Changing a minibinder against an Aeromicrobium pyridoxamine 5'-phosphate oxidase family protein

Target sequence: MSQTGPTVLDHDEALALLGAGVVGRIAFVDHDGTLQLVPVNYRELDGDVFWLTAAGGILARSADADQVAFQVDHHDDTFQSGWSILLRGRAEVVHDEGLAATLADRGLRPWAPGERTTLVRLRAAAMTGRRVRLAPA

Starting binder sequence: SLSKKEQKALAVYKKDEEFADALREVGREEGASEEEIEAHIEEQFEYQFKKNPEVRKKYLKLAS

This is the structural model for those sequences.
């Protein structure tokens, strides 16, 4: 990396930062050709990313896309530093009640009981991470 | 359970409007009520503080 550019995170560091996050964004091409970019309340488990949503809603339609990108970041405007993690892969609706219960115990819970309980998994095929400063030193 | 120092740090963390606003955006996109969103935000602050070492480190320092 250049002396003024971002530092590439190693895989274990990137995975740890991903595993600590709760809000990211997904991007995908919807069935009508629209490029979607939407926020998601997520949890990581074993390198994959999960979210809960309404069946048939925009976040659930990501399971129909050829590819999904997921991004999470953190920045501190006061210190102009942070990190960013990008995943690419395929999403799928998950019908595993044991996995859903495990994720619930890890804090992935619906916004209201009995609603928006469709579980979607992003199977990460690629992950990259960067640590950045907005005004490189 | 959280120590007294950790409880103070969590209270400072809960003032983080960027984290809260991010969750509000998601909740409104999903059609959750404002009451459901605020309760969810409280749960997520507590969970994130317990599980995110960078959050704990930052807010323990800021609250000291």
């Amino acid at each position: 990396m250049s002396q003024t550019g971002p530092t590439v995170l190693d895989h274990d560091e990137a995975l740890a930062l991903l595993g600590a996050g709760v809000v990211g964004r997904i991007a995908f091409v919807d069935h009508d050709g629209t490029l979607q970019l939407v926020p998601v309340n997520y949890r990581e488990l074993d390198g994959d990313v999960f979210w809960l949503t309404a069946a048939g809603g925009i976040l659930a339609r990501s399971a129909d896309a050829d590819q999904v990108a997921f991004q999470v970041d953190h920045h501190d405007d006061t210190f102009q530093s942070g990190w960013s993690i990008l995943l690419r892969g395929r999403a799928e609706v998950v019908h595993d009640e044991g996995l859903a219960a495990t994720l619930a115990d890890r804090g992935l819970r619906p916004w209201a009981p009995g609603e928006r309980t469709t579980l979607v998994r992003l199977r990460a095929a690629a992950m990259t991470g960067r640590r950045v400063r907005l005004a490189p030193a | 359970s959280l120590s007294k120092k950790e409880q103070k740090a969590l209270a400072v963390y809960k003032k983080d409007e960027e984290f809260a606003d991010a969750l509000r955006e998601v909740g409104r996109e999903e059609g959750a009520s404002e009451e459901e969103i605020e309760a969810h935000i409280e749960e997520q602050f507590e969970y994130q503080f317990k599980k995110n070492p960078e959050v704990r480190k930052k807010y323990l320092k800021l609250a000291s």

All structures and outcomes described here are computed predictions, and none has been verified by measurement.

Q: Is the variant with aspartate in place of the binder's Glu29, asparagine in place of Ala32 and histidine in place of Glu43 a poorer binder than the starting design?

A: Yes, it is predicted to be far poorer. Originally, Ala32, in the loop between the binder's second and third helices, rests on the target's Trp111, while Glu29 only grazes target Val38 and Ile58, and Glu43 grazes target Arg109. The variant cannot be placed reliably on the target, and no single change can be blamed. The starting design remains the running best.

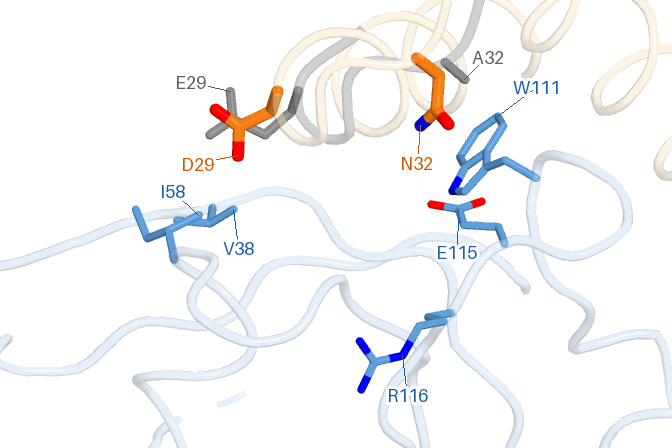
Asparagine in place of Ala32 and aspartate in place of Glu29 near target Val38, Ile58 and Trp111, with old side chains gray, new ones orange and target residues blue. These views use one predicted model apiece and draw its polar contacts as dashes; the text follows the consensus of the predictions, so the two can differ.

Q: Does putting phenylalanine in place of Glu18, phenylalanine in place of Tyr47 and serine in place of Lys58 make this a better binder?

A: No, a worse one is predicted, with an uncertain position on the target. The binder's Tyr47 had packed against target Arg43, Arg106 and Gly107 and hydrogen-bonded to the Arg106 backbone. Binder Lys58 had formed a salt bridge with target Asp76, while Glu18 hardly reached the target. Removing the hydroxyl or the positive charge may matter, but the changes are not tested separately. All are dropped.

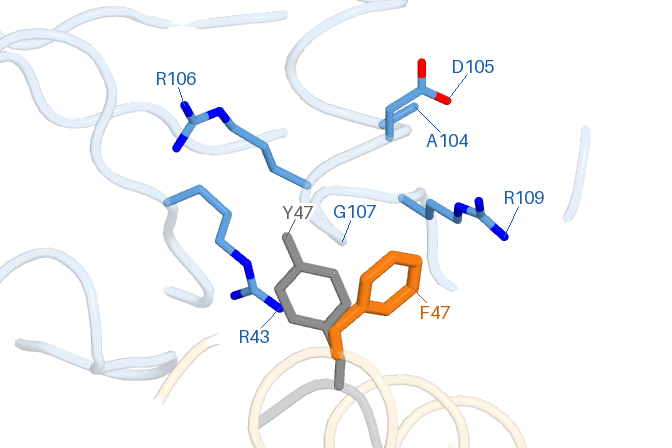
Phenylalanine in place of Tyr47, beside target Arg43, Arg106 and Gly107.

Q: Would glycine in place of Ala32 hurt how this binder sticks to the target?

A: Yes, it is predicted to hurt. Alanine's methyl group lies against target Trp111, whereas glycine makes no lasting contact. The neighboring binder residues Glu30 and Gly31 also lose their backbone hydrogen bonds to target Arg116. Glycine probably both removes a small nonpolar contact and loosens the loop. Alanine stays.

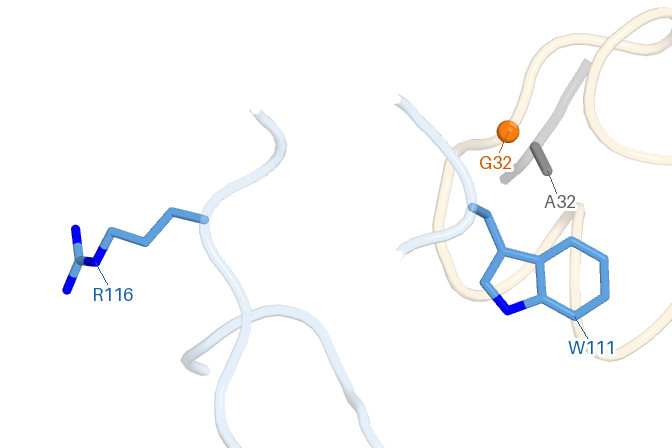
Glycine in place of Ala32, with target Trp111 and Arg116.

Q: Is the variant with leucine in place of Val26 a poorer binder than the running best?

A: No, it is predicted to be a better binder. Val26, on the binder's second helix, sits in a largely nonpolar patch formed by target Val23, Pro39, Val40, Asn41 and Trp111. The longer leucine gives up Val23 and Pro39 but reaches target Leu59, and binder Gln44 gains a hydrogen bond to target Asn41. The extra reach may help in this particular pose. This variant becomes the running best.

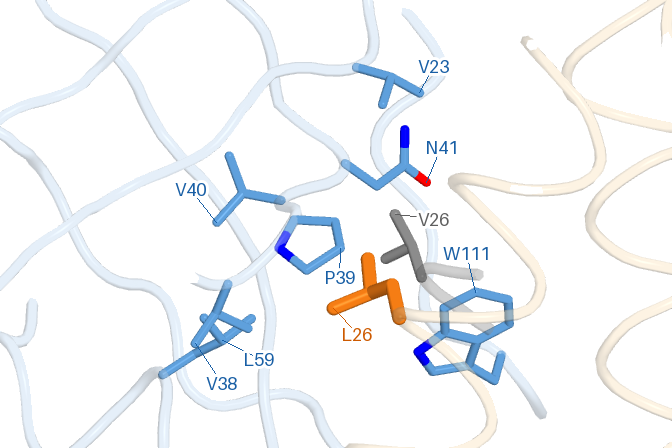
Leucine in place of Val26, among target Val23, Pro39, Val40, Asn41, Leu59 and Trp111.

Q: Does putting asparagine in place of Glu36, tyrosine in place of His40 and isoleucine in place of Tyr47 make this a better binder?

A: Yes, it is predicted to. All three lie on the binder's third helix. Asn36 keeps the contact with target Ala112 while removing a negative charge close to target Glu115. Tyr40 retains histidine's hydrogen bond to target Asn41 and its packing on Trp111. It also packs against target Arg109 and Pro110 and hydrogen-bonds to the backbone of Gly107 and Arg109.

Ile47 lies against target Arg106 and Gly107. It cannot make the old tyrosine's hydrogen bond to the Arg106 backbone, but binder Gln48 now makes one as the pose shifts. Less charge repulsion and a fuller grip on this target loop are both plausible reasons, though the credit cannot be divided. All three changes enter the running best.

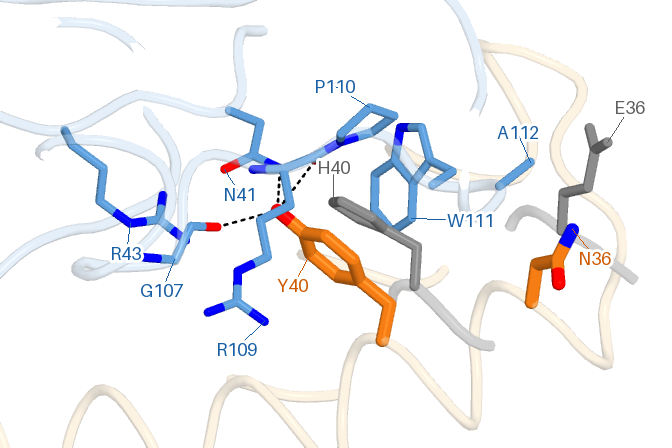
Tyrosine in place of His40 and asparagine in place of Glu36, with target Asn41, Gly107, Arg109, Trp111 and Ala112.

Q: Would methionine in place of Asn36 hurt how this binder sticks to the target?

A: Yes, the prediction is that it hurts. Methionine keeps the contact with target Ala112 and adds one with Trp111, while binder Tyr40 comes away from target Pro110 and binder Glu43 from target Arg109. A larger nonpolar side chain may suit this spot less well, although the contacts do not settle the cause. Asparagine stays.

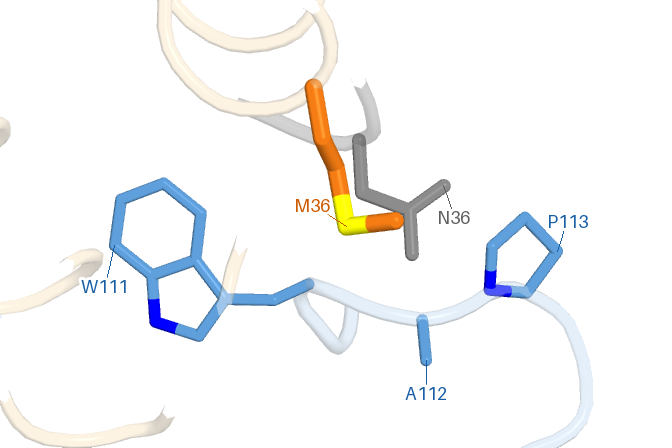
Methionine in place of Asn36, beside target Trp111, Ala112 and Pro113.

Q: Is the variant with valine in place of Ile37 a poorer binder than the running best?

A: Yes, it is predicted to be much poorer. Both side chains pack from the binder's third helix onto target Trp111, and again the contacts with target Pro110 and Arg109 thin out. These small differences do not account for so large a drop. Isoleucine's extra carbon may be needed for a close fit against the tryptophan ring or within the binder itself. Isoleucine is kept.

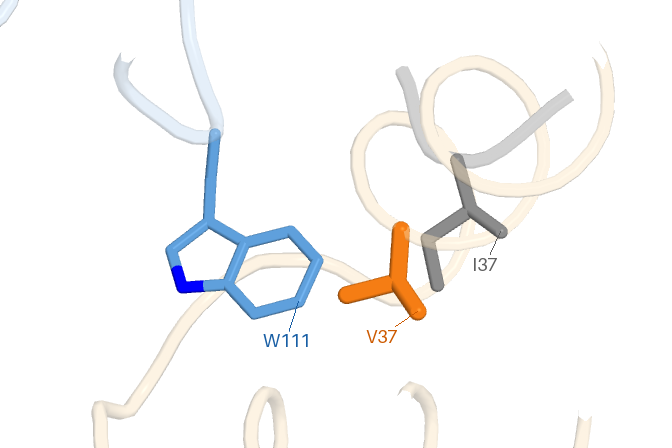
Valine in place of Ile37, against target Trp111.

Q: Does putting valine in place of Gly27, tyrosine in place of Glu29 and aspartate in place of Ile47 make this a better binder?

A: No, a far worse one is predicted, and no dependable bound arrangement emerges. In the running best, binder Gly27 just brushes target Trp111, Glu29 lies on target Pro39, and Ile47 lies on target Arg106 and Gly107. Valine could crowd the space glycine leaves, and aspartate puts a charge where a nonpolar side chain packed. Neither idea is tested alone, and none of the changes is kept.

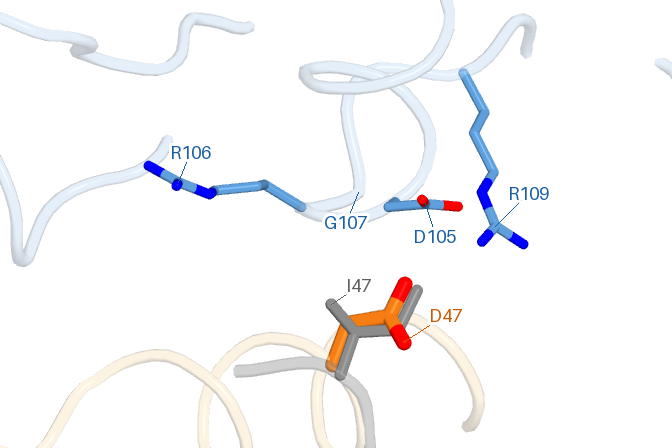
Aspartate in place of Ile47 near target Asp105, Arg106 and Gly107, with the variant laid onto the earlier design's pose.

Q: Would methionine in place of Phe19, leucine in place of Glu29 and glycine in place of Ala32 hurt how this binder sticks to the target?

A: Yes, they are expected to hurt. Met19 keeps phenylalanine's contact with target Val22 and adds Val23, while Leu29 meets target Val38 instead of Pro39. Gly32 again loses hold of target Trp111. Binder Glu25 gains a salt bridge to target Arg25, but binder Asn52 loses its hydrogen bond to the target's Gly19 backbone. Glycine was unfavorable alone and is a likely contributor, leaving the other two changes unjudged. The running best stands.

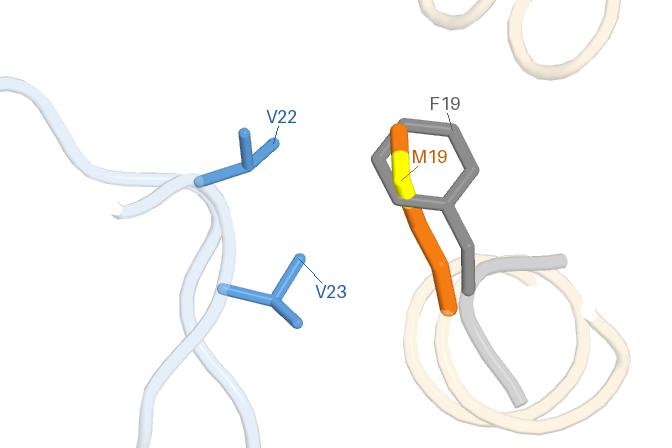
Methionine in place of Phe19 beside target Val22 and Val23, with the old binder laid onto the new pose.

Q: Is the variant with leucine in place of Ile47, glutamate in place of Gln48 and glutamine in place of Val55 a poorer binder than the running best?

A: Yes, far poorer by prediction. Leu47 only skims target Arg106 and Gly107, where isoleucine packed. Binder Gln48 had lain against target Val22 and hydrogen-bonded to the Arg106 backbone, and glutamate does neither. That fits its chemistry, since a carboxylate lacks the amide hydrogens needed to donate to a backbone carbonyl. Binder position 55 has little contact either way. The end of the third helix seems to lose its grip, though no one change is isolated. All are dropped.

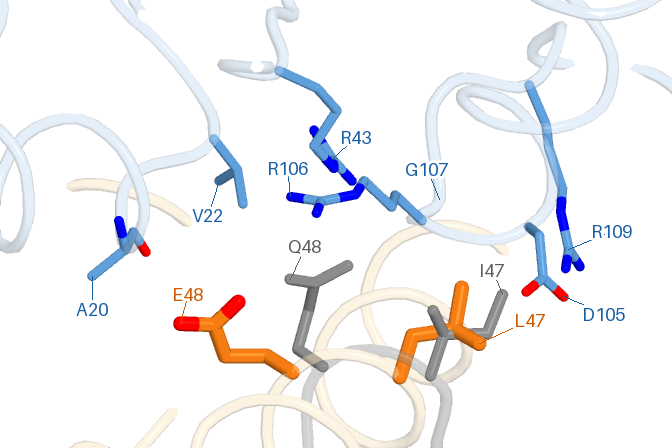
Leucine in place of Ile47 and glutamate in place of Gln48, with target Ala20, Val22, Arg106 and Gly107.

Q: Does putting leucine in place of Glu18, proline in place of Leu26 and methionine in place of Asn36 make this a better binder?

A: No, it is predicted to be much worse, with no trustworthy placement on the target. Binder Glu18 only grazed target His74, but Leu26 filled the patch between target Val23 and Trp111. Proline lacks the backbone hydrogen that a helix relies on, so it may distort the second helix right at this patch. Methionine at binder position 36 was also unfavorable alone. The running best is unchanged.

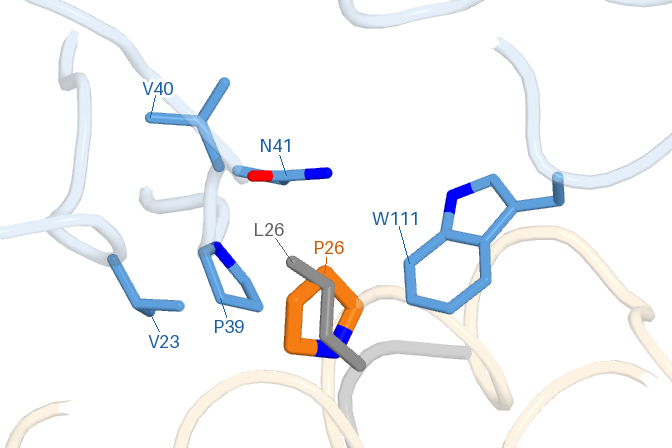
Proline in place of Leu26, among target Val23, Pro39, Val40, Asn41 and Trp111.

Q: Would isoleucine in place of Leu26 hurt how this binder sticks to the target?

A: No, no real effect is predicted. In the current pose, leucine touches target Val23, Pro39, Val40, Asn41 and Trp111, and isoleucine touches the same residues. The patch appears to accept either branching pattern in a nonpolar side chain of this size. Leucine stays.

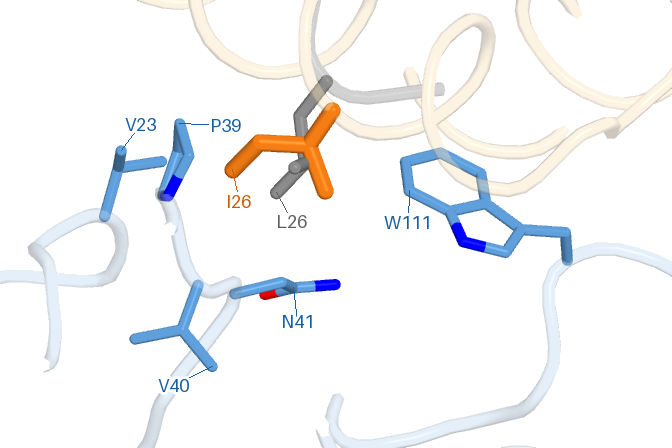
Isoleucine in place of Leu26, among target Val23, Pro39, Val40, Asn41 and Trp111.

Q: Is the variant with glutamine in place of Glu54 a poorer binder than the running best?

A: No, it is predicted to be about equivalent. Glu54, on the binder's fourth helix, packs against target Ala20, and glutamine touches Ala16 as well. Alanine side chains offer no partner for a charge, which may be why removing it matters so little. Glutamate stays.

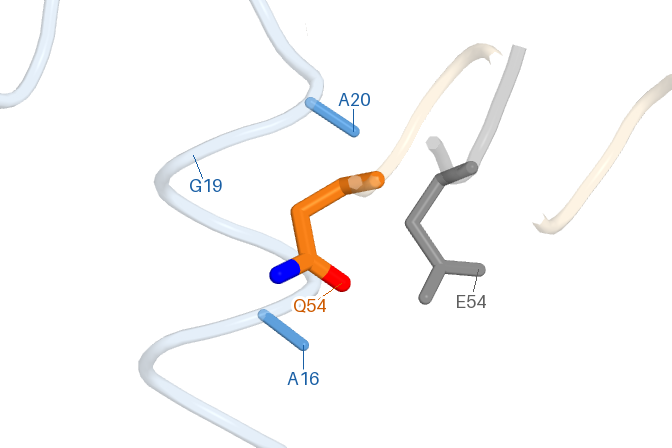
Glutamine in place of Glu54, beside target Ala16, Gly19 and Ala20.

Q: Does tyrosine in place of Asn36 make this a better binder?

A: No, a worse one is predicted. The ring trades asparagine's contact with target Ala112 for contacts with Trp111 and Pro113. Meanwhile binder Ala32 and Ile37 lose their packing on Trp111, and binder Glu30 touches it but no longer hydrogen-bonds to it. Tyrosine seems to displace the tryptophan's existing partners, and as with methionine, more bulk here brings no benefit. Asparagine is kept.

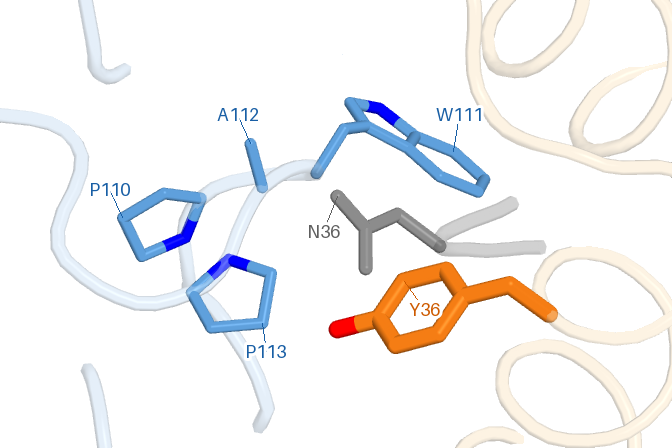
Tyrosine in place of Asn36, with target Pro110, Trp111, Ala112 and Pro113.

Q: Would arginine in place of Glu29, glutamate in place of Ile37 and phenylalanine in place of Asn52 hurt how this binder sticks to the target?

A: Yes, they are predicted to hurt badly, and where the variant would sit is unclear. Arginine reverses the charge beside target Pro39, glutamate replaces a nonpolar partner of target Trp111, and phenylalanine cannot make binder Asn52's side-chain hydrogen bond to the target's Gly19 backbone. The sensitivity of binder position 37 makes it a suspect, but any of these could contribute. None is kept.

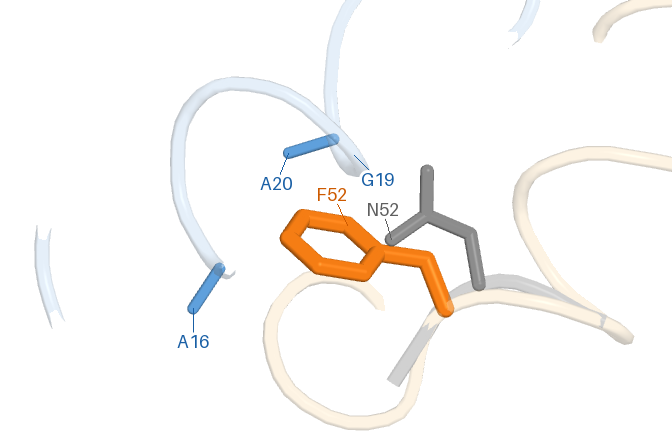
Phenylalanine in place of Asn52 near target Ala16, Gly19 and Ala20, with the variant laid onto the earlier design's pose.

Q: Is the variant with methionine in place of Phe19, phenylalanine in place of Gly27 and tyrosine in place of Ala32 a poorer binder than the running best?

A: Yes, it is predicted to be far poorer and finds no convincing pose. Binder Phe19 had packed on target Val22, while the tiny Gly27 and Ala32 sat beside target Trp111. Two aromatic rings there may leave the tryptophan no room, although the result belongs to all three changes together. The running best stands.

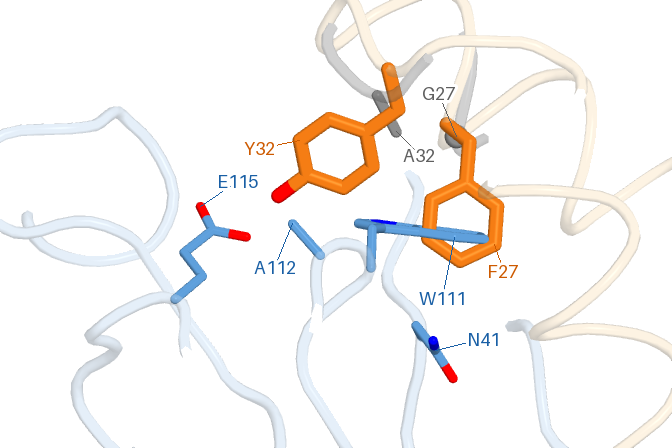
Tyrosine in place of Ala32 and phenylalanine in place of Gly27 near target Trp111 and Ala112, with the variant laid onto the earlier design's pose.

Q: Does tyrosine in place of Gln44 make this a better binder?

A: No, the prediction is for a worse one. From the binder's third helix, Gln44 hydrogen-bonds to target Arg43 and the Gly107 backbone. Tyrosine packs against target Val22 and Arg43 but makes neither bond, and binder Tyr40 loses its bond to the target's Arg109 backbone. New bonds from binder Asp16 and Glu18 to target His74 apparently do not compensate. This site seems to prefer the slim, polar amide, which stays.

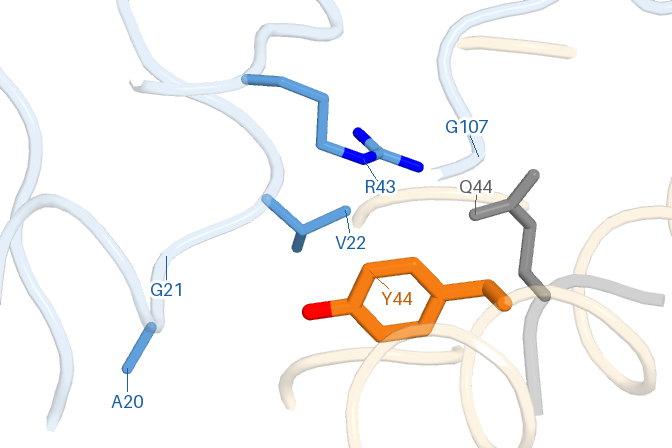
Tyrosine in place of Gln44, with target Val22, Arg43 and Gly107.

Q: Would valine in place of Leu26 hurt how this binder sticks to the target?

A: No, it is actually predicted to help. Valine touches the same target residues as leucine: Val23, Pro39, Val40, Asn41 and Trp111. Binder Tyr40 and Glu43 lose their packing on target Pro110 and Arg109, so those losses, also seen in poorer variants, need not be harmful. The contacts do not explain the gain. Leucine was favored before the third helix changed and the pose shifted, so the preferred size may depend on the surroundings. This variant becomes the running best.

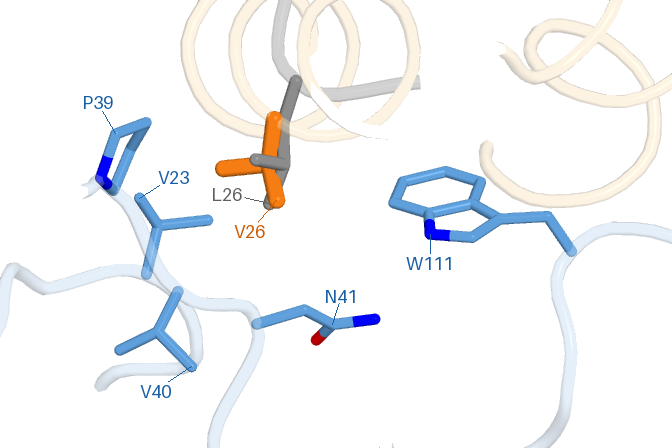
Valine in place of Leu26, among target Val23, Pro39, Val40, Asn41 and Trp111.

Q: Is the variant with methionine in place of Ile37 a poorer binder than the running best?

A: Yes, it is predicted to be poorer. Methionine still packs on target Trp111. Binder Tyr40 regains target Pro110 and binder Glu54 loses target Ala16, which gives no clear explanation. Since both the shorter valine and the more flexible methionine fall short, isoleucine's particular shape probably matters. It stays.

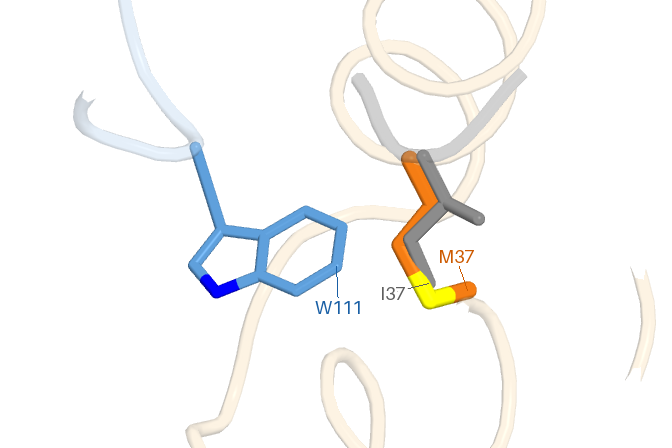
Methionine in place of Ile37, against target Trp111.

The best design overall has asparagine in place of Glu36, tyrosine in place of His40 and isoleucine in place of Tyr47, with position 26 back to valine. It is predicted to bind far better than the starting design, and its interface is modelled with confidence.

Best binder sequence: SLSKKEQKALAVYKKDEEFADALREVGREEGASEENIEAYIEEQFEIQFKKNPEVRKKYLKLAS

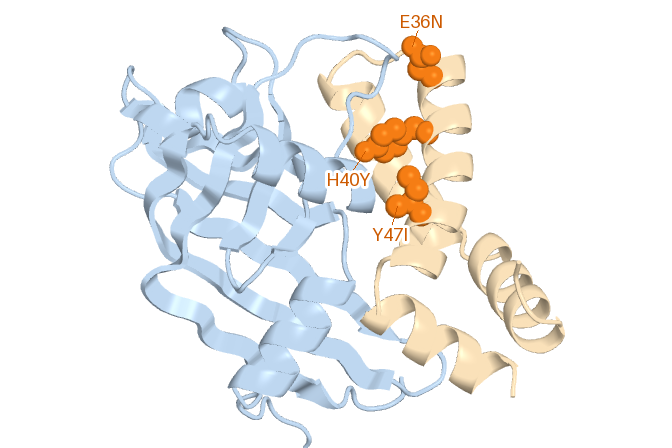
The whole final complex, with the target pale blue, the binder pale orange and the side chains that differ from the start as orange spheres.

The predictions favor a binder that closely surrounds the target's Trp111. Binder Leu23, Val26, Ala32, Ile37 and Tyr40 pack against it, and Glu30 hydrogen-bonds to it. Isoleucine is favored at binder position 37, and alanine over glycine at 32. Position 26 suits a branched nonpolar side chain, with valine preferred in the final setting. At position 36, the small, neutral asparagine does better than methionine or tyrosine.

Along the target's stretch from Arg106 to Arg109, the predictions favor hydrogen bonds to the backbone, supplied by binder Tyr40, Gln44 and Gln48, with Ile47 packing alongside. Tyr40 and Gln44 also bond to target Asn41 and Arg43, respectively. Of these binder positions only 44 is tested alone, so the others are supported as a group. Salt bridges from binder Glu43 to target Arg109 and from binder Lys51 to target Asp105 flank this stretch, while binder position 54 accepts glutamate or glutamine.

The predictions argue against extra bulk beside the target's Trp111 and against trading the binder's Gln44 for an aromatic ring. On the weaker evidence of combined changes, they also disfavor proline in the binder's second helix and negative charges at binder positions 37, 47 and 48.